# Editing a minibinder against a Uma2 family endonuclease

The target is a bacterial Uma2 family endonuclease.

Target sequence: MATQRRIVKFTYEDYKHTPEDKRYELLDGDLIMVPAPRTAHQRSSRKIEIPLATFVEQNDLGEVFDAPYDVVLSETDVVQPDILFVSKERSYIVTEDNIRGAPDMVIEILSPSTAQRDRTLKRTLYALHGVPEYWQADTDAKNVTVLTLVNGEYKVAGIYGEGQTLTSPLLPGFTLEIDKIF

Starting binder sequence: DVKERLEAVVEEIDGNDAIHAQLAEDGGEYLVALRSENNYGFKFVDLDALDDAEFDEALAEIRAIAREILQ

Structure prediction before any mutation:
């Protein structure tokens, strides 16, 4: 059974006109409403971002950004990752208004209500656009999965839970104790 | 069921090859998004906030947007 491809898709130009009182993403030409973050999401985000940004800045490696902030991966793919890192050598993707291209690292903090679709669709999307390292921080499971891109597919570099210390293949020397995040 | 009626209207509109129509959902809140080659339209619908008459008006407005963007 074949699904007919749509010849009319929403684009970044359309995305810019979505209502301002809600947040949206554009995934393969489809608009997705982004739920308001809950307390666990907010806490986890800060506990990840602050150590990451500190390490990146102290070592002059690039820039860390957080949502809300548009990352335009293509005309039909616009995302707002919870946390992202752009290396100095790729700084040309950082424009006055947004990111135009694939960040070096993307971190998504998963919620129970969005987790299943986000784990599969977002994983495929980031691999398609060549994001080298992708983290999935699960506030319910209290773990972080670090994925690294190998030959167009994500491979698990590590799954870090209670009592463990996360490392990043992209950022040698960076460490993050999981117990401090959740 | 008002959610089923909203979904049915959007599916009906999306059945026209000249339009892409979809719902974006968060809880009881929906964005109805419509796109043709020439134009686009959005209608926000909060199913928990609308009474029956307001819901019927929202469906009519969605259909009107679909007709407008085909022009």
């Amino acid at each position: 059974m074949a699904t007919q491809r749509r010849i009319v898709k929403f684009t970044y130009e359309d995305y810019k006109h979505t209502p301002e009182d809600k947040r949206y993403e554009l995934l393969d030409g489809d608009l997705i409403m982004v739920p308001a973050p809950r307390t666990a999401h907010q806490r986890s985000s800060r506990k990840i971002e602050i150590p990451l940004a500190t390490f990146v800045e102290q070592n002059d490696l690039g820039e860390v950004f957080d949502a809300p902030y548009d990352v335009v991966l293509s005309e039909t793919d616009v995302v707002q990752p919870d946390i992202l890192f752009v290396s100095k050598e790729r700084s040309y993707i950082v424009t006055e208004d947004n990111i135009r291209g694939a960040p070096d690292m993307v971190i998504e903090i998963l919620s129970p209500s969005t987790a299943q679709r986000d784990r599969t669709l977002k994983r495929t999307l980031y691999a398609l656009h060549g994001v080298p390292e992708y983290w999935q921080a699960d506030t319910d499971a209290k773990n972080v999965t670090v994925l690294t891109l190998v030959n167009g597919e994500y491979k698990v570099a590590g799954i870090y839970g209670e009592g463990q210390t996360l490392t990043s293949p992209l950022l040698p020397g960076f460490t993050l104790e999981i117990d401090k995040i959740f | 069921d008002v959610k089923e009626r909203l979904e049915a209207v959007v599916e009906e509109i999306d059945g026209n090859d000249a339009i892409h129509a979809q719902l974006a959902e968060d809880g009881g809140e929906y964005l109805v998004a419509l796109r043709s080659e020439n134009n686009y339209g959005f209608k926000f619908v909060d199913l928990d906030a609308l009474d029956d008459a307001e819901f019927d008006e929202a469906l009519a407005e969605i259909r009107a947007i679909a007709r407008e963007i085909l022009q």

All structures and binding effects here are computed predictions, and experiments might show otherwise.

## Trial 1: H20L

Binder H20, on strand 1, lies against target V8 and F10 and hydrogen-bonds to D30. Against the parent sequence, meaning the best design so far, H20L likely ties on binding. Leucine meets target I7, K9 and F10, and its nonpolar packing may offset the lost hydrogen bond. The edit is not kept.

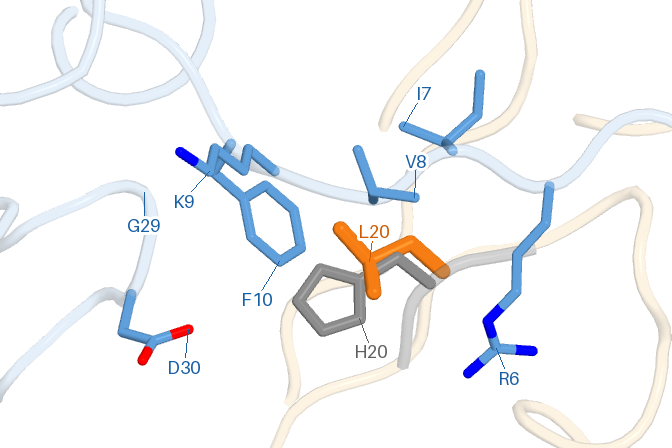
H20L, with the old side chain gray, the new one orange and target residues, including I7, F10 and D30, blue. Each close-up shows one of several predicted models, with close polar atoms joined by dashes; the text follows the consensus of the predictions, so the two can differ.

## Trial 2: Y40V

Binder Y40, on strand 3, rests against target H17. For the Y40V variant, we expect stronger binding than the parent sequence's. Valine contacts target F10 and D14, although binder H20 loses its bond to target D30 and binder A24 leaves target I32. A compact, strand-favoring side chain may fit better here. Y40V is carried forward.

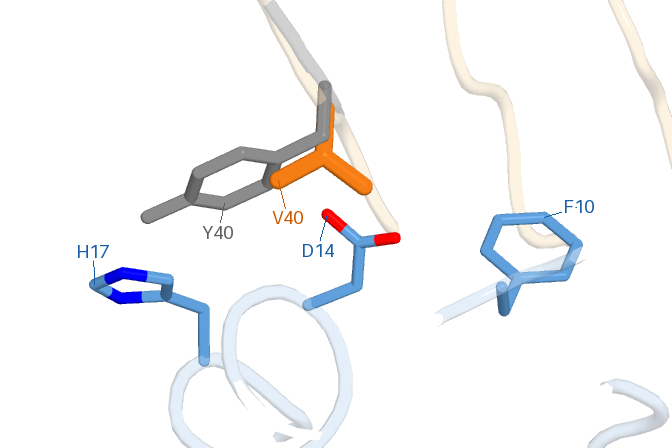
Y40V beside target F10, D14 and H17.

## Trial 3: F42L

Binder F42, on strand 3, spans target H17, T18, P19 and L31. The F42L variant, set against the parent sequence, is predicted to be a weaker binder. Leucine reaches only H17 and T18, suggesting that this patch needs the ring's breadth. F42 stays.

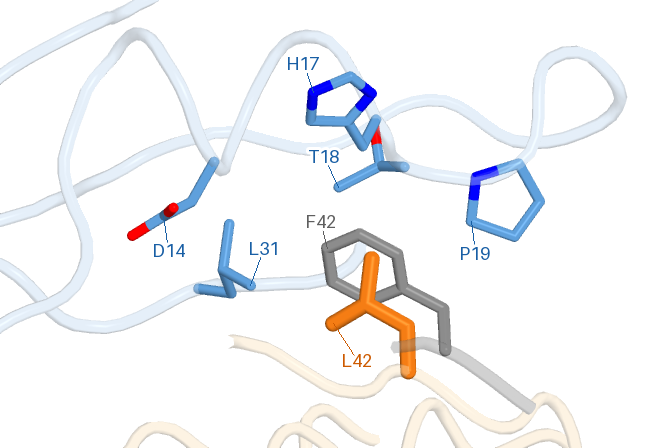
F42L beside target H17, T18, P19 and L31.

## Trial 4: D1S

Binder D1, at the amino terminus, makes no lasting contact with the target. With D1S, the modelled association is on par with that of the parent sequence. Serine also stays clear of the interface, which probably explains the tie. The edit is dropped.

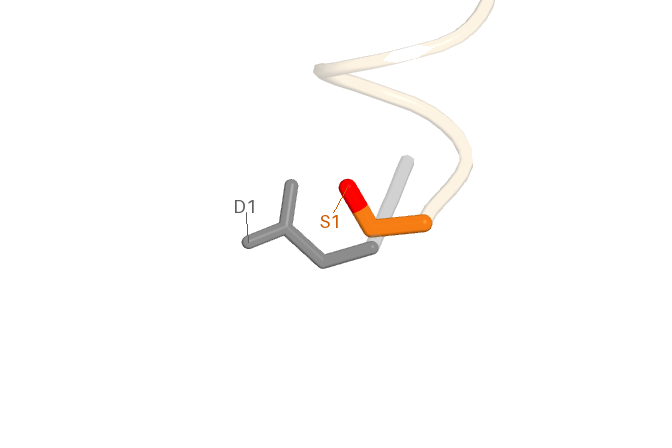
D1S, with no target residue near enough to draw.

## Trial 5: A33L

Binder A33, on strand 2, sits against target F10. A33L leaves the predicted hold on the target far looser than the parent sequence's. No reliable bound arrangement emerges. The space beside F10 probably admits a methyl group but not leucine, so A33 remains.

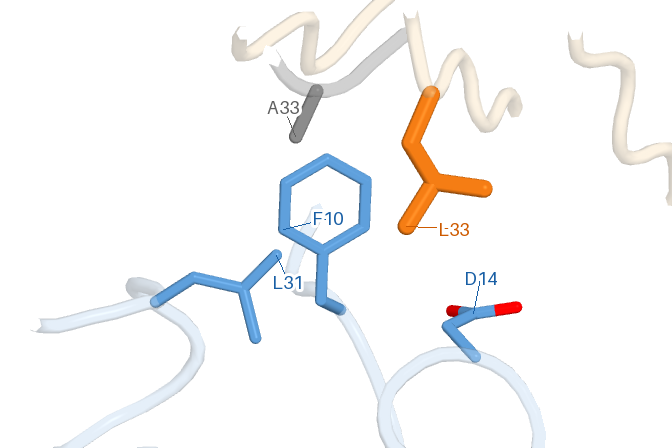
A33L beside target F10, D14 and L31.

## Trial 6: R35K

Binder R35, on strand 2, touches target F10 and forms a salt bridge with D14. Against the parent sequence, R35K likely wins on binding. Lysine preserves these interactions, reaches target V8 and hydrogen-bonds to the K9 backbone. Its smaller charged tip may fit more easily between that backbone and D14. R35K joins Y40V in the parent sequence.

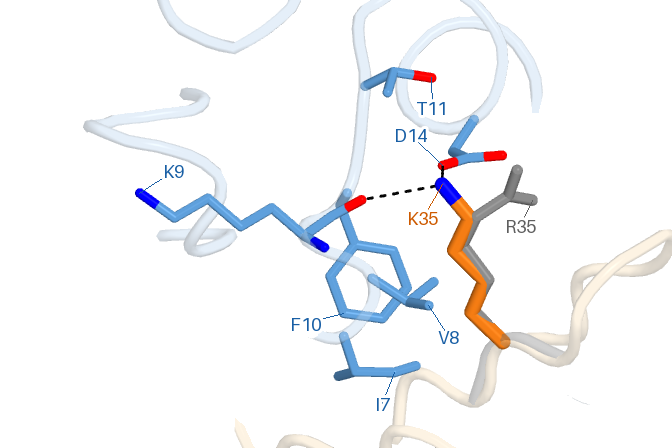
R35K beside target V8, K9, F10 and D14.

## Trial 7: Q22Y

Binder Q22, on strand 1, contacts target F10, D30 and L31 and hydrogen-bonds to the L31 backbone. For Q22Y, we expect weaker binding than the parent sequence's. The backbone bond survives, but contact with D30 disappears, perhaps because a rigid ring follows the target strand less closely. Q22 is retained.

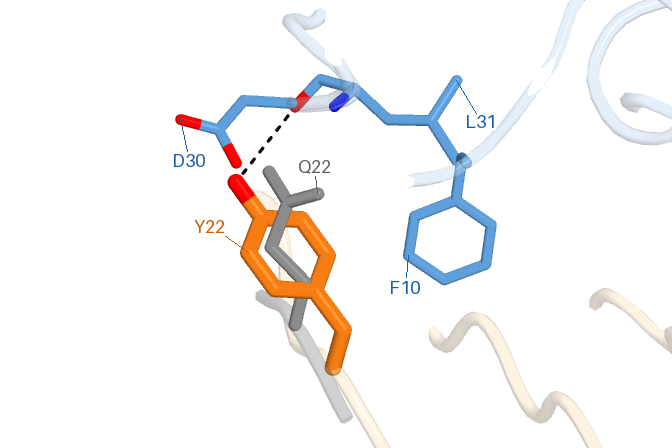
Q22Y beside target F10, D30 and L31.

## Trial 8: L34E

Binder L34, on strand 2, only grazes target F10. The L34E variant is predicted to be a far weaker binder than the parent sequence, and its placement on the target is uncertain. Strand side chains alternate direction, so position 34 probably faces the binder's core, where a charge could disrupt the fold. The edit is discarded.

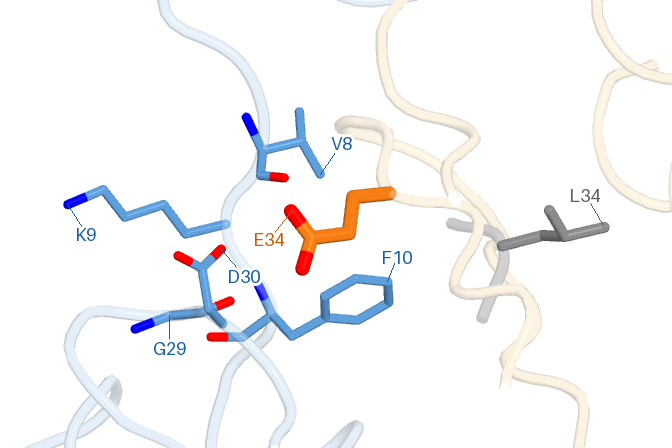
L34E laid onto the earlier design's pose, near target V8, F10 and D30.

## Trial 9: F44E

Binder F44, on strand 3, leans on target K22 and M33. For the binder carrying F44E, the computed association matches that of the parent sequence. Glutamate touches target P19 and hydrogen-bonds to Y24, but approaches the negatively charged D21. Gains and costs may cancel, and the parent sequence is unchanged.

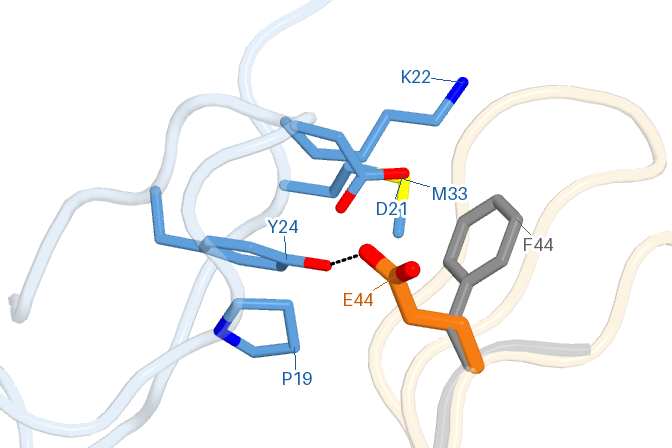
F44E beside target P19, D21, K22, Y24 and M33.

## Trial 10: D17A

Binder D17, in a loop, brushes target Q4 and R5. D17A leaves the predicted hold on the target about as it was. Alanine skims target T3 and Q4, suggesting that the charge contributes little here. The edit is not adopted.

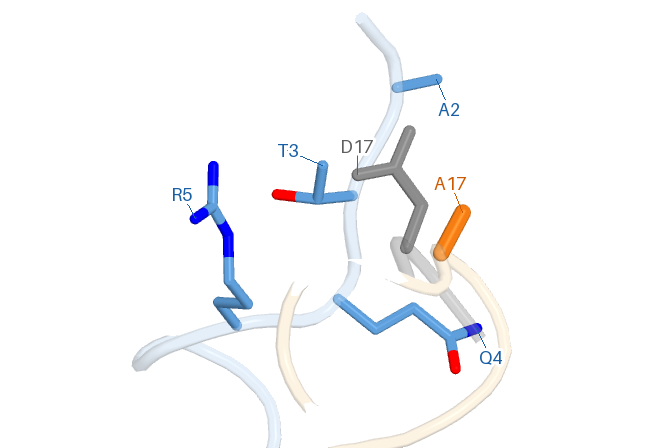
D17A beside target T3, Q4 and R5.

## Trial 11: D26N/L34F

Binder D26, on strand 1, meets target M33 and P35, while binder L34 grazes target F10. Against the parent sequence, D26N/L34F likely ties on binding. The contacts persist, plausibly because asparagine preserves aspartate's shape and phenylalanine keeps position 34 hydrophobic. Neither edit is kept.

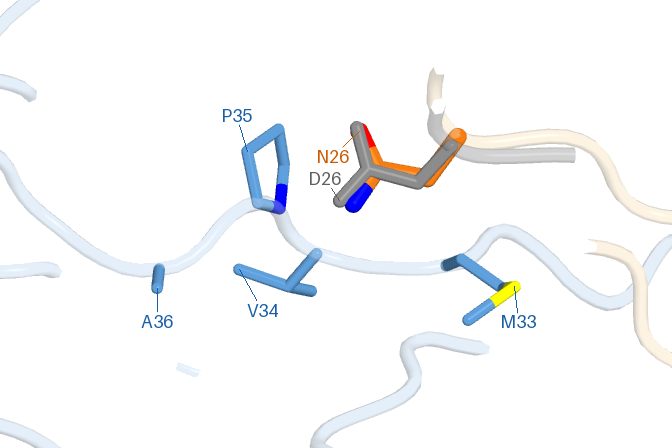
D26N beside target M33, V34 and P35.

## Trial 12: D17E

This edit lengthens binder D17, which lightly touches target Q4 and R5. For D17E, we expect binding on par with the parent sequence's. Glutamate makes only glancing contact with target T3, Q4 and R5, again suggesting a peripheral position. D17 stays.

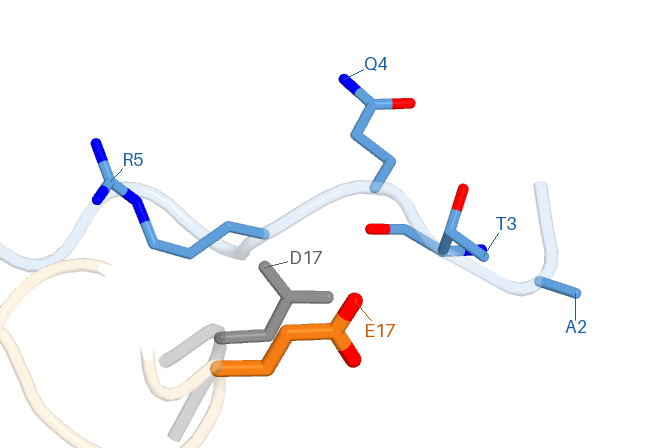
D17E beside target T3, Q4 and R5.

## Trial 13: H20Y/F44E

Binder H20 now contacts target I7, V8 and F10, and binder F44 contacts target K22 and M33. The H20Y/F44E variant, set against the parent sequence, is predicted to be a stronger binder.

Tyrosine lies against target I7, K9 and F10 and restores the hydrogen bond to D30. Glutamate meets target P19 and K22 and bonds to Y24, still close to D21. Because F44E alone ties on this same parent sequence, the gain seems to depend on H20Y, though the edits may cooperate. Tyrosine may succeed by combining leucine's packing with a hydrogen bond donor. Both edits are carried forward.

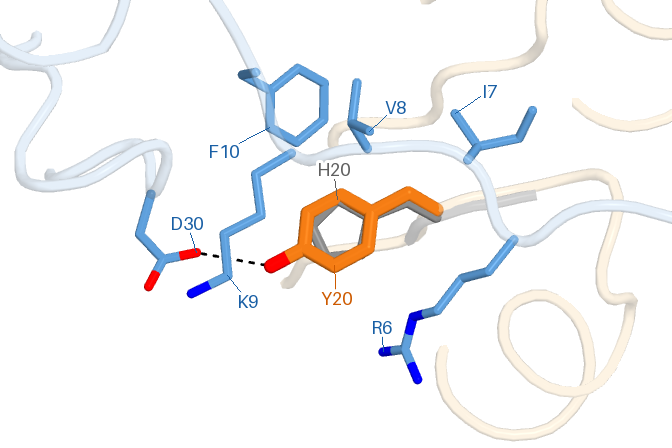
H20Y beside target I7, K9, F10 and D30.

## Trial 14: S36V/F42I

Binder S36, in a loop, brushes target I7, while binder F42 covers target H17, T18, P19 and L31. With S36V/F42I, the modelled association is strongly disfavored relative to the parent sequence. Valine makes no lasting contact and isoleucine misses target L31, although binder Q22 gains contact with target F10. The result resembles F42L and may reflect the missing ring, but neither edit is tested alone. Both are dropped.

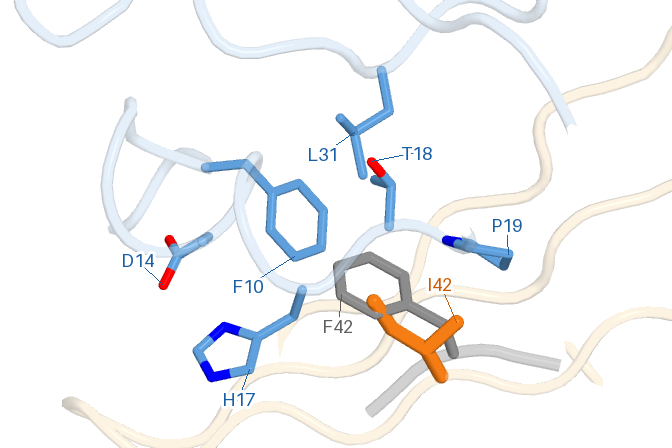
F42I beside target H17, T18, P19 and L31.

## Trial 15: D26N/L34S

Binder D26 rests on target M33 and P35, and binder L34 just reaches target F10. D26N/L34S leaves the predicted hold far looser than the parent sequence's, with no dependable binding geometry. Since D26N is tolerated alongside L34F, the likelier cause is a polar serine in the binder's presumed core. Neither edit is adopted.

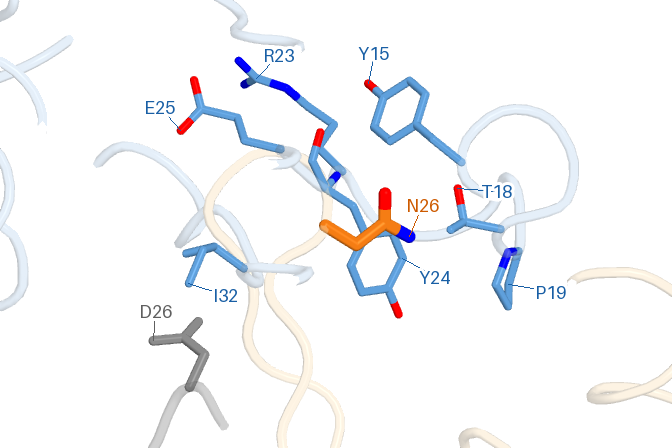
D26N, with the variant laid onto the earlier design's pose, near target P19, Y24 and I32.

## Trial 16: K35P

Binder K35 now touches target I7 and F10, hydrogen-bonds to the K9 backbone and pairs with D14. Against the parent sequence, K35P likely loses heavily on binding. The variant finds no well-defined position on the target. Proline lacks both the charge and a backbone NH, so it probably distorts strand 2 as well as removing lysine's bonds. The edit is rejected.

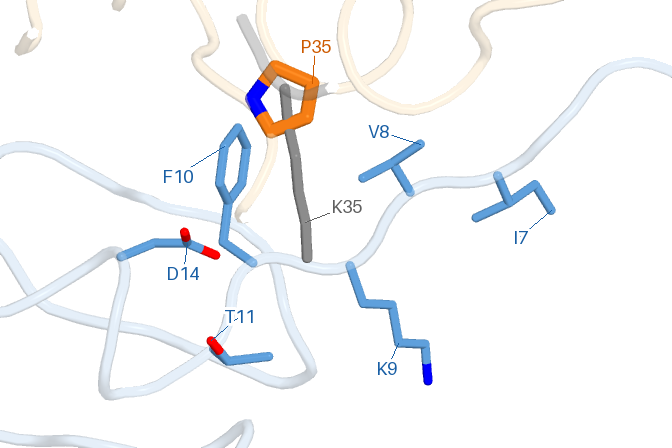
K35P beside target I7, K9, F10 and D14.

## Trial 17: K35S

Serine replaces binder K35, which links target I7, K9, F10 and D14. For K35S, we expect weaker binding than the parent sequence's. Serine contacts only F10, and is presumably too short, as well as uncharged, to replace lysine. Elsewhere, binder L31 leaves target M33 and binder E44 loses its bond to target Y24. K35 stays.

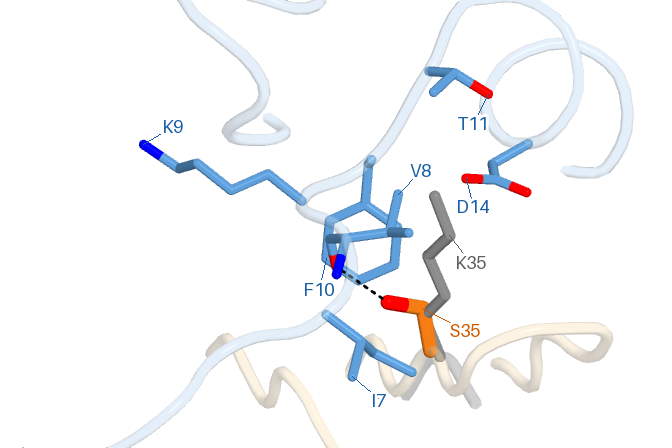
K35S beside target I7, K9, F10 and D14.

## The final design and what the target wants

The best design overall is H20Y/R35K/Y40V/F44E. It is predicted to bind far better than the starting binder, with a confidently modelled interface.

Final binder sequence: DVKERLEAVVEEIDGNDAIYAQLAEDGGEYLVALKSENNVGFKEVDLDALDDAEFDEALAEIRAIAREILQ

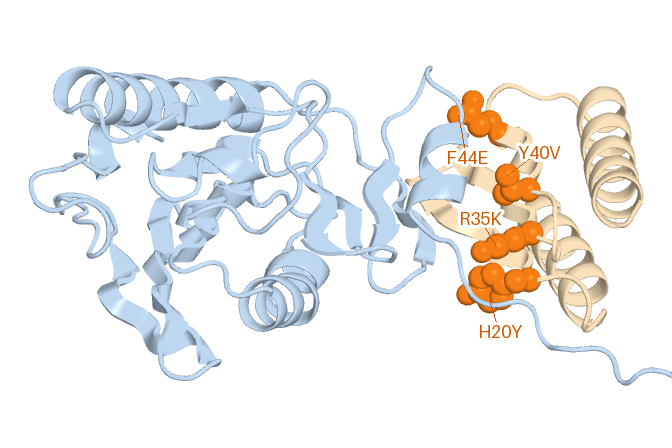
The final complex, with the target pale blue, the binder pale orange and side chains that differ from the start as orange spheres.

The predictions favor a binder sheet that fits closely around target F10. On the binder, this means tyrosine at 20 to pack and reach target D30, a small alanine at 33, a compact valine at 40, and lysine at 35 to link target D14 with the K9 backbone.

Alongside, they favor glutamine at 22 against the target strand and a broad aromatic ring at 42 spanning target H17, T18, P19 and L31. Binder L31 adds packing against target P19, Y24 and M33, and binder E29 pairs with target K22, though neither is varied here. Binder positions 1, 17, 26 and 44 appear more tolerant.

The predictions argue against bulk at 33, tyrosine at 22, a smaller aliphatic residue at 42, and proline or serine at 35. They also favor keeping position 34 hydrophobic, even though it scarcely meets the target.